# A nanobody interface with an HTH family transcriptional regulator

The target is an HTH family transcriptional regulator protein: MSAKKSFRPKILQTIRQANDNGDAAAAFYEDRRKWAEYLVAMPGLSDRAFRVGYWLSRRMNGDDKCCWYSVPGIAERMGKSERSIRYGIAELRERNVLIVIEEKGKQNCYFLHAPFM

The starting nanobody, numbered sequentially along its chain: DVQLVESGGGLVQAGGSLRVSCAASGRTDSIILVGWFRQAPGKEREFVAAILWHYRITYYADSVKGRFTISRDSAKNTVYLQMNSLKPEDTAVYYCAAIPRFNTPNIEDEDKYNYWGQGTQVTVSS

Computed backbone of the complex, before any changes:
Amino acid sequence: MSAKKSFRPKILQTIRQANDNGDAAAAFYEDRRKWAEYLVAMPGLSDRAFRVGYWLSRRMNGDDKCCWYSVPGIAERMGKSERSIRYGIAELRERNVLIVIEEKGKQNCYFLHAPFM
Amino acid sequence: DVQLVESGGGLVQAGGSLRVSCAASGRTDSIILVGWFRQAPGKEREFVAAILWHYRITYYADSVKGRFTISRDSAKNTVYLQMNSLKPEDTAVYYCAAIPRFNTPNIEDEDKYNYWGQGTQVTVSS
Repeated sequence: MSAKKSFRPKILQTIRQANDNGDAAAAFYEDRRKWAEYLVAMPGLSDRAFRVGYWLSRRMNGDDKCCWYSVPGIAERMGKSERSIRYGIAELRERNVLIVIEEKGKQNCYFLHAPFM
Repeated sequence: DVQLVESGGGLVQAGGSLRVSCAASGRTDSIILVGWFRQAPGKEREFVAAILWHYRITYYADSVKGRFTISRDSAKNTVYLQMNSLKPEDTAVYYCAAIPRFNTPNIEDEDKYNYWGQGTQVTVSS
């Protein structure tokens, strides 16, 4: 048995304590589904931005409501250049459908956003 | 734009509790994150706690973790900082600050916060 250092961003340390309602988790999964449909229907959204956004959304769950990855980590896992990932993320932020939180020395934390959320 | 107004500061004995409030008004739909900073006499301003505006997700400086609780009243555009087990070293002016949607949030970096309140004095006596 051994203790491992947590890799979760500091901002998430209290999420599970504050959100212990199963209805909140179910609501998140429904919002995630609606979020994807919102992006599908969005005029002018690039295929690149959609792919990056969808990839991130599928790594989020009802307990955390976010995911955390470095840009190099996303690029490696998606088989894309870091530049392509940055452009996709920037487009999603421009359209107000992705919130990116930075912490010094930590991976970025990504949250979904849409008018109905 | 966004206006922030702090209230609830005062004098309290060591070991006591105090709650400060931050009322937000204006274009509050543009806010991503609200944070509390504090500045003691002769010291640089330091991060205390933060909360994501649209989520119940909180973050604390190590020096206050376990003693302070940040929260948001969803019916009011108000963020609270409940300060328990207060120590003389908690004496400071406490500032409320917000990061808008158009900025790149970095929780502890005060330069990322575009909107600031006037501050409220908290004094902890021994």

Every structure and binding outcome here is a computed prediction; none has been measured.

## CDR2 beside target Thr14 and Phe111

My read on the prediction for T58I, in the binder's CDR2 loop, is a probable loss in affinity against the starting design, our baseline. Thr58 hydrogen-bonds to Thr14, on a target helix, through both backbone and side chain. Isoleucine has no hydroxyl to offer, which may be why the mutant cannot be placed reliably.

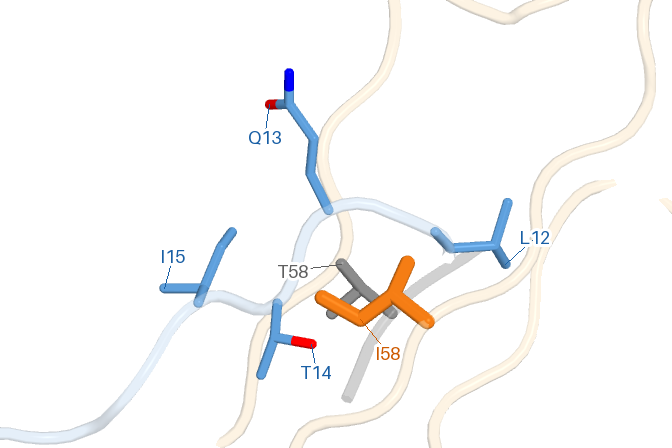
T58I, with the old side chain gray, the new one orange, and target Leu12, Gln13, Thr14 and Ile15 blue. Here and below, any dashes link polar atoms that lie close in one sampled model; the text goes by what most predictions agree on, which may be fewer bonds.

In a word, the prediction for T58L is worse. Leucine also lacks the hydroxyl that reaches target Thr14, and again no dependable pose emerges. With differently shaped hydrocarbons faring alike, lost polarity is a plausible cause, and Thr58 stays.

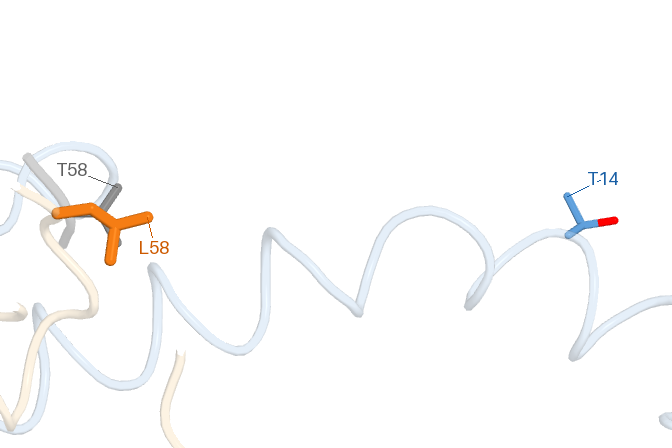
T58L beside target Thr14.

Relative to the baseline, Y55D with R56L, both in CDR2, is predicted to strongly disfavor complex formation. Tyr55 lies against target Lys65 and Phe111 and hydrogen-bonds to the backbone of target Leu112, whereas Arg56 has no lasting partner. Trading the ring for a short, charged group is the likelier problem, but the mutant's pose is uncertain and the mutations are not separated.

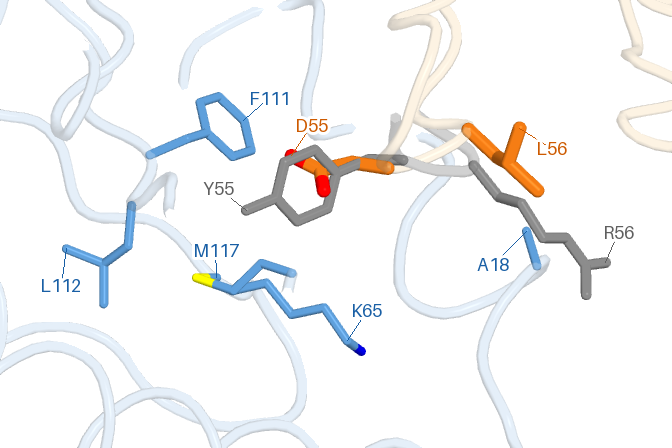
Y55D and R56L laid onto the earlier pose, near target Lys65, Phe111, Leu112 and Met117.

## CDR3 position 104 and CDR2 position 59

For T104D, in CDR3, the computed effect on binding is unfavorable. Thr104 hydrogen-bonds to target Arg93 and rests against target Glu102. Aspartate could pair with the arginine, but it might also repel the glutamate. With no trustworthy pose, that remains an inference.

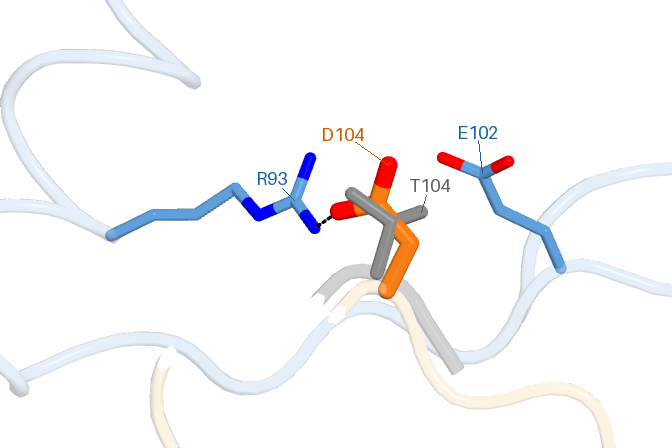
T104D with target Arg93 and Glu102.

I read the model's verdict on Y59D, in CDR2, as a probable drop in affinity. Tyr59 covers Ile11 on a target helix, and the mutant has no well-defined placement. A small carboxylate is presumably a poor substitute for an aromatic ring against a nonpolar side chain.

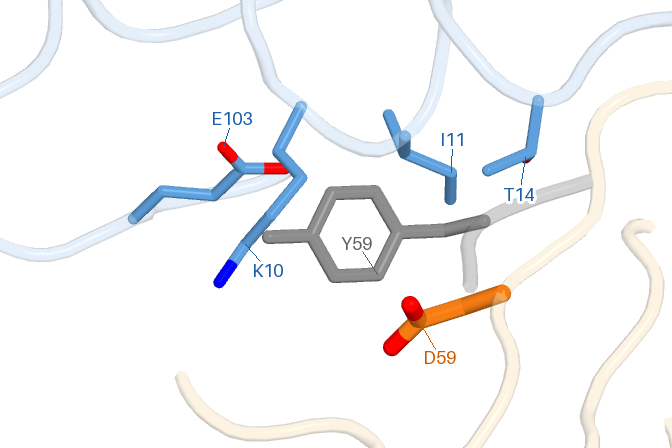
Y59D near target Lys10, Ile11, Thr14 and Glu103.

Summed up briefly, T104I is predicted to be far better. Threonine's hydrogen bond to target Arg93 goes; Ile104 instead packs against target Ile101 and pairs its backbone with those of target Val100 and Glu102. Isoleucine is hydrophobic and branched at the beta carbon, which favors an extended backbone, so it probably suits this target strand.

Elsewhere, binder Ile32, Tyr60 and Phe102 gain contacts with target Ile99, Thr14 and Asn96, respectively. Binder Arg101 leaves target Asn96, and binder Pro105 gives up its packing and backbone bond along the strand. The T104I mutant becomes the baseline.

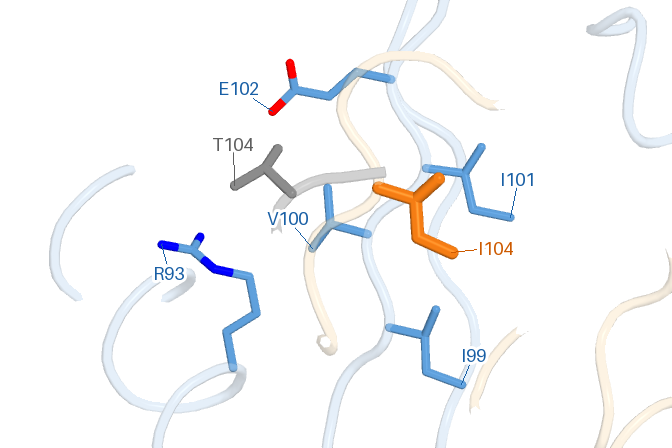
T104I with target Arg93 and Ile99 through Glu102.

Against this new baseline, Y59D is modelled to disfavor complex formation. Tyr59 now leans on target Lys10 as well as Ile11, while aspartate only grazes these and target Thr14. Binder Tyr60 also loses its contact with that threonine. Any attraction to the lysine apparently cannot replace the ring's broad surface.

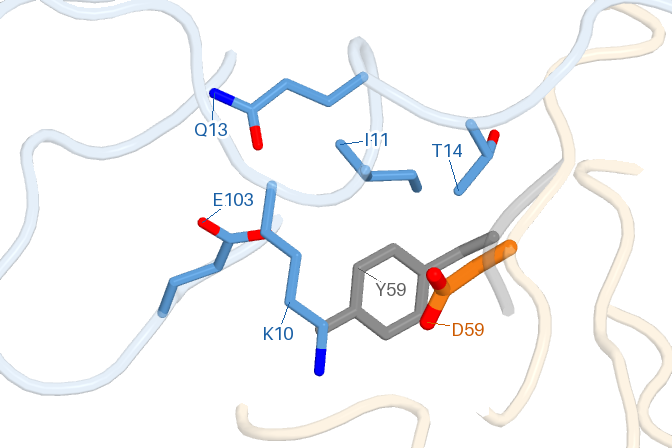
Y59D with target Lys10, Ile11, Gln13, Thr14 and Glu103.

## CDR2 positions 54 to 56 and the middle of CDR3

For H54Y in CDR2 with P105I in CDR3, the predicted effect on binding is unfavorable. His54 rests on target His113, whereas Tyr54 hydrogen-bonds to target Asp31 and meets target Met117. Pro105 only skims target Glu102, but Ile105 makes the strand contacts that Ile104 makes in the baseline. Binder Phe102 moves from target Ile99, Val100 and His113 toward Arg93 and Glu94. This suggests that CDR3 slips along the strand, though either mutation could contribute to the loss.

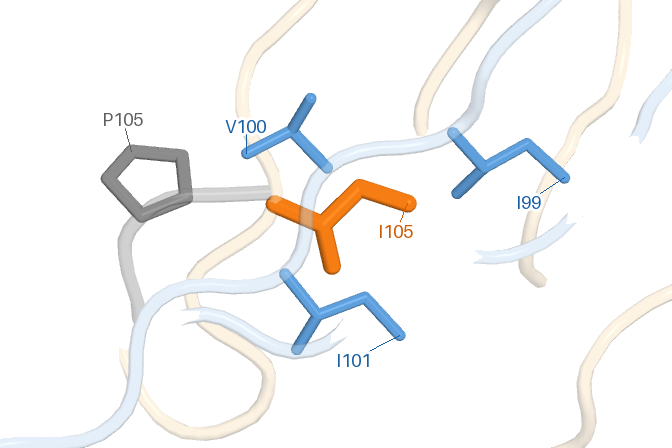
P105I near target Ile99, Val100 and Ile101, with the old binder laid onto the new pose.

My reading of H54Y with R56G is a large predicted loss in affinity. Tyr54 finds no stable partner to replace target His113, and position 56 has none before or after. The binder shifts, losing the hydrogen bond from Thr58 to target Thr14 and the packing of Phe102 against target Asn96 and Ile99. Glycine may loosen CDR2, but this pair cannot establish that.

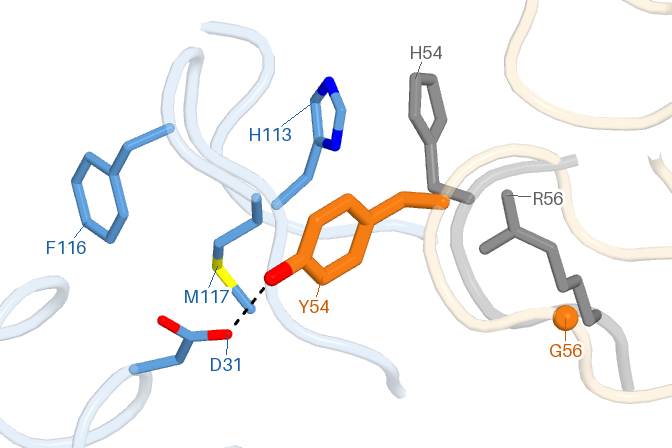
H54Y and R56G with target Asp31, His113, Phe116 and Met117.

The short verdict on Y55R with P105V is far worse predicted binding. Tyr55 fits among target Lys65, Phe111, Leu112 and Met117, while Pro105 hardly reaches the target. Arginine would put a positive charge near that lysine, and valine removes proline's backbone restraint. Either could matter, and the model settles on no convincing arrangement.

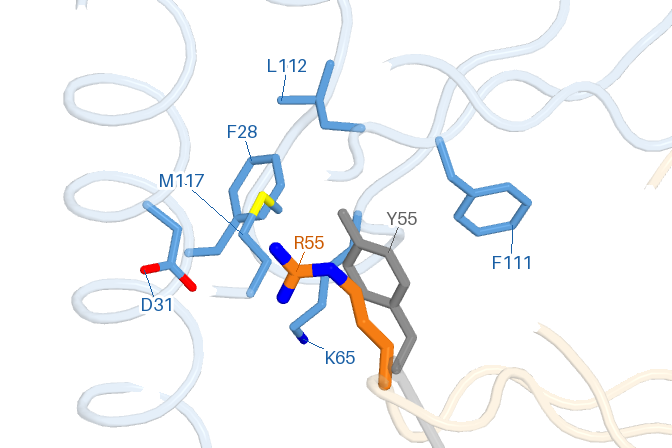
Y55R among target Lys65, Phe111, Leu112 and Met117.

Compared with the baseline, H54Y alone is expected to strongly disfavor complex formation. Position 54 exchanges target His113 for a hydrogen bond to Asp31 and packing against Met117, which looks reasonable locally. Yet the pose shifts: binder Tyr55 leaves target Met117, and binder Thr58 and Tyr60 lose contacts with target Thr14. In this setting, the larger ring may fit only at its neighbors' expense.

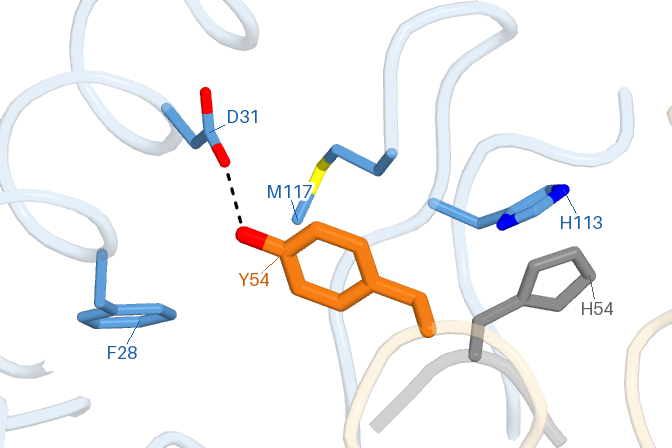
H54Y with target Phe28, Asp31, His113 and Met117.

For I104L, the modelled effect on binding is strongly unfavorable. Leu104 sits against target Arg93 and Glu102, without isoleucine's backbone pairing or its contact with target Ile101. The binder moves, and its Phe102 loses target Ile99. Since leucine and isoleucine are isomers, side-chain shape appears to matter here beyond hydrophobicity.

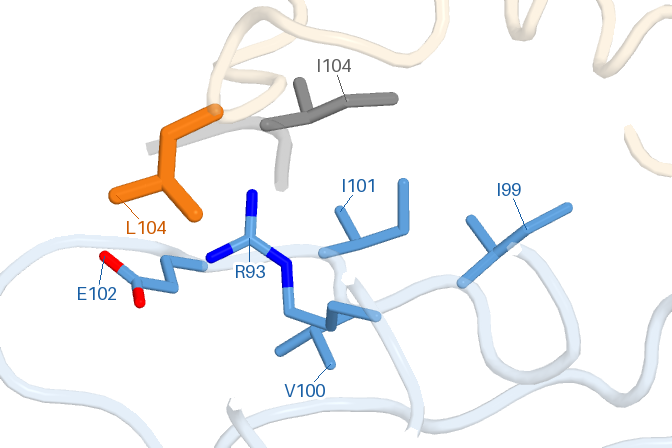
I104L beside target Arg93 and Ile99 through Glu102.

My read on N103R with I104T, both in CDR3, is a steep fall in predicted affinity. Asn103 contacts target Arg93 and hydrogen-bonds to target Glu102; Arg103 offers only a backbone bond to that arginine. Thr104 returns to its starting contacts, the pose shifts, and binder Ile32 leaves target Ile99. Undoing T104I is the likely cause, given its earlier effect, although Arg103 may contribute.

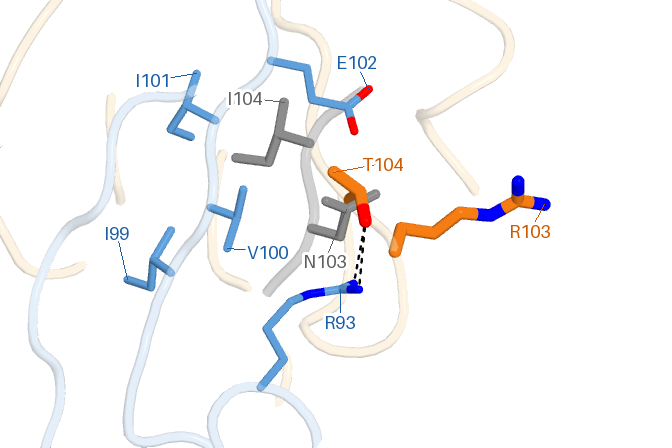
I104T and N103R with target Arg93 and Ile99 through Glu102.

In a word, the prediction for H54Y with N103R is better. Tyr54 again trades target His113 for Asp31 and Met117. Arg103 lies along target Arg93 and Glu102, replacing asparagine's hydrogen bond to the glutamate with a salt bridge. Binder Thr58 loses its side-chain bond to target Thr14.

Because H54Y alone does far worse, N103R makes the difference when Tyr54 is present, perhaps by anchoring CDR3 through that charge pair. Whether Tyr54 adds anything is unknown. Both mutations enter the baseline.

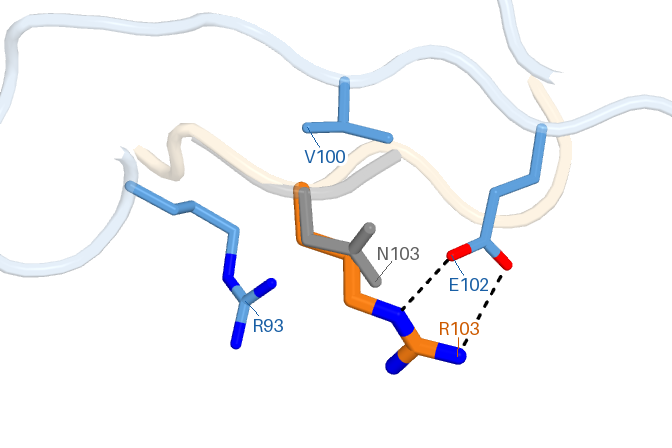
N103R with target Arg93, Val100 and Glu102.

## CDR3 positions 105 and 106 and the other loops

Relative to the updated baseline, R56G with P105I is predicted to strongly disfavor complex formation. Arg56 has no consistent partner, and Gly56 merely brushes target Asn19. Unlike proline, Ile105 packs against target Ile99 and Ile101 and bonds to the strand's backbone. However, binder Phe102 loses its backbone bond to target Val100, and binder Arg103 leaves target Arg93. The new contacts seem to displace more useful ones.

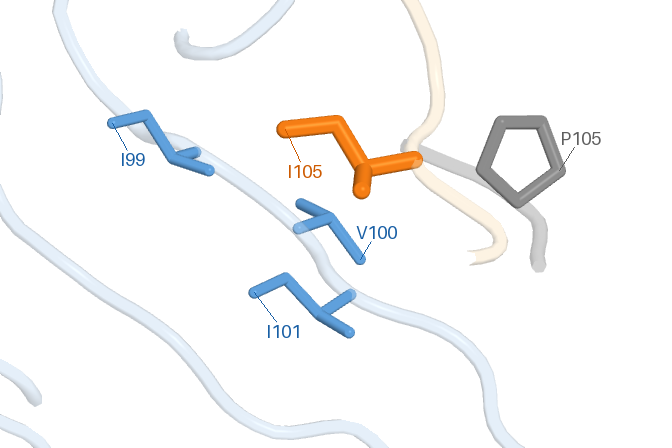
P105I beside target Ile99, Val100 and Ile101, with the old binder superimposed on the new pose.

For P105I with N106R, the computed effect on binding is strongly unfavorable. Arg106, like the asparagine it replaces, scarcely reaches target Glu102, so its charge gains no salt bridge. Ile105 again pairs with the backbone of target Val100 and Glu102, while binder Phe102 loses its own strand bond and binder Tyr59 stops packing against target Lys10. The same CDR3 slip may be responsible.

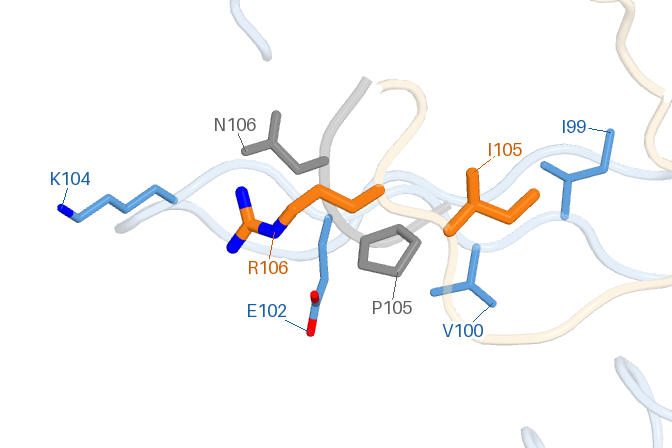
P105I and N106R near target Ile99, Val100, Glu102 and Lys104.

I read I32L, in CDR1, together with N106K as a large loss in modelled affinity. Leu32 keeps isoleucine's contact with target Ile99, and Lys106 gives up only a faint touch on target Glu102. Nevertheless, the pose changes and binder Phe102 loses target Ile99, Val100 and His113. The contacts at the mutated positions do not explain this shift.

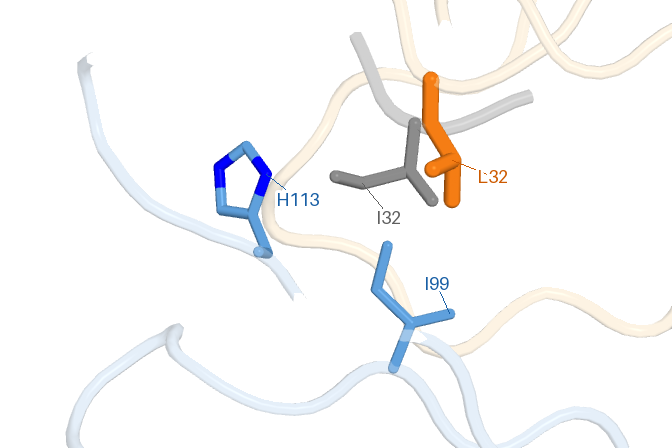
I32L with target Ile99 and His113.

Put briefly, P105I alone is predicted to be far worse. Where proline makes only glancing contact, Ile105 packs against target Ile101 and pairs with the backbone of target Val100 and Glu102. Binder Phe102 again abandons target Ile99, Val100 and His113 for Arg93 and Glu94, so this mutation suffices to rearrange the loop. Proline has no backbone NH to donate, and may help by leaving the strand pairing to Ile104.

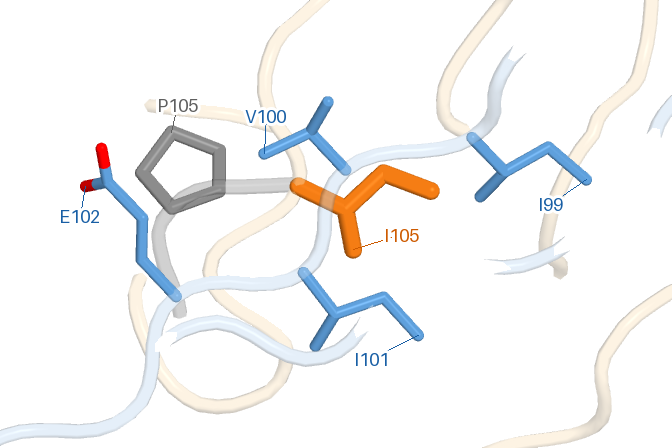
P105I with target Ile99, Val100, Ile101 and Glu102.

## The whole interface

The best design carries H54Y, N103R and T104I, and is predicted to bind far better than the start, with a confidently modelled interface: DVQLVESGGGLVQAGGSLRVSCAASGRTDSIILVGWFRQAPGKEREFVAAILWYYRITYYADSVKGRFTISRDSAKNTVYLQMNSLKPEDTAVYYCAAIPRFRIPNIEDEDKYNYWGQGTQVTVSS

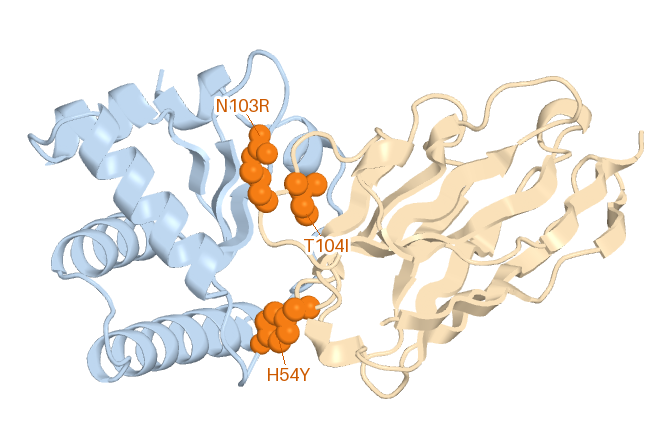
The final complex, with the target pale blue, the binder pale orange, and the H54Y, N103R and T104I side chains as orange spheres.

The predictions favor a CDR3 aligned with the target strand from Ile99 to Glu102. That means a hydrophobic, beta-branched isoleucine at binder position 104, an aromatic Phe102 paired with target Val100, and, at least alongside Tyr54, a positive Arg103 reaching target Glu102. Pro105 appears to preserve this alignment.

In CDR2, they favor aromatic rings: Tyr55 against target Lys65, Phe111 and Met117, and Tyr59 against target Lys10 and Ile11. Threonine beats the hydrocarbons tried at position 58, although only its backbone bond survives in the best design. Binder Ile32, Leu52 and Ile57 supply nonpolar packing, and binder Glu108 forms a salt bridge with target Lys10.

The predictions argue against aspartate at binder positions 59 and 104, leucine or threonine at 104, Tyr54 without Arg103 and, less certainly, charged replacements for Tyr55. They also disfavor replacing Pro105 to gain local contacts that pull binder Phe102 off the strand.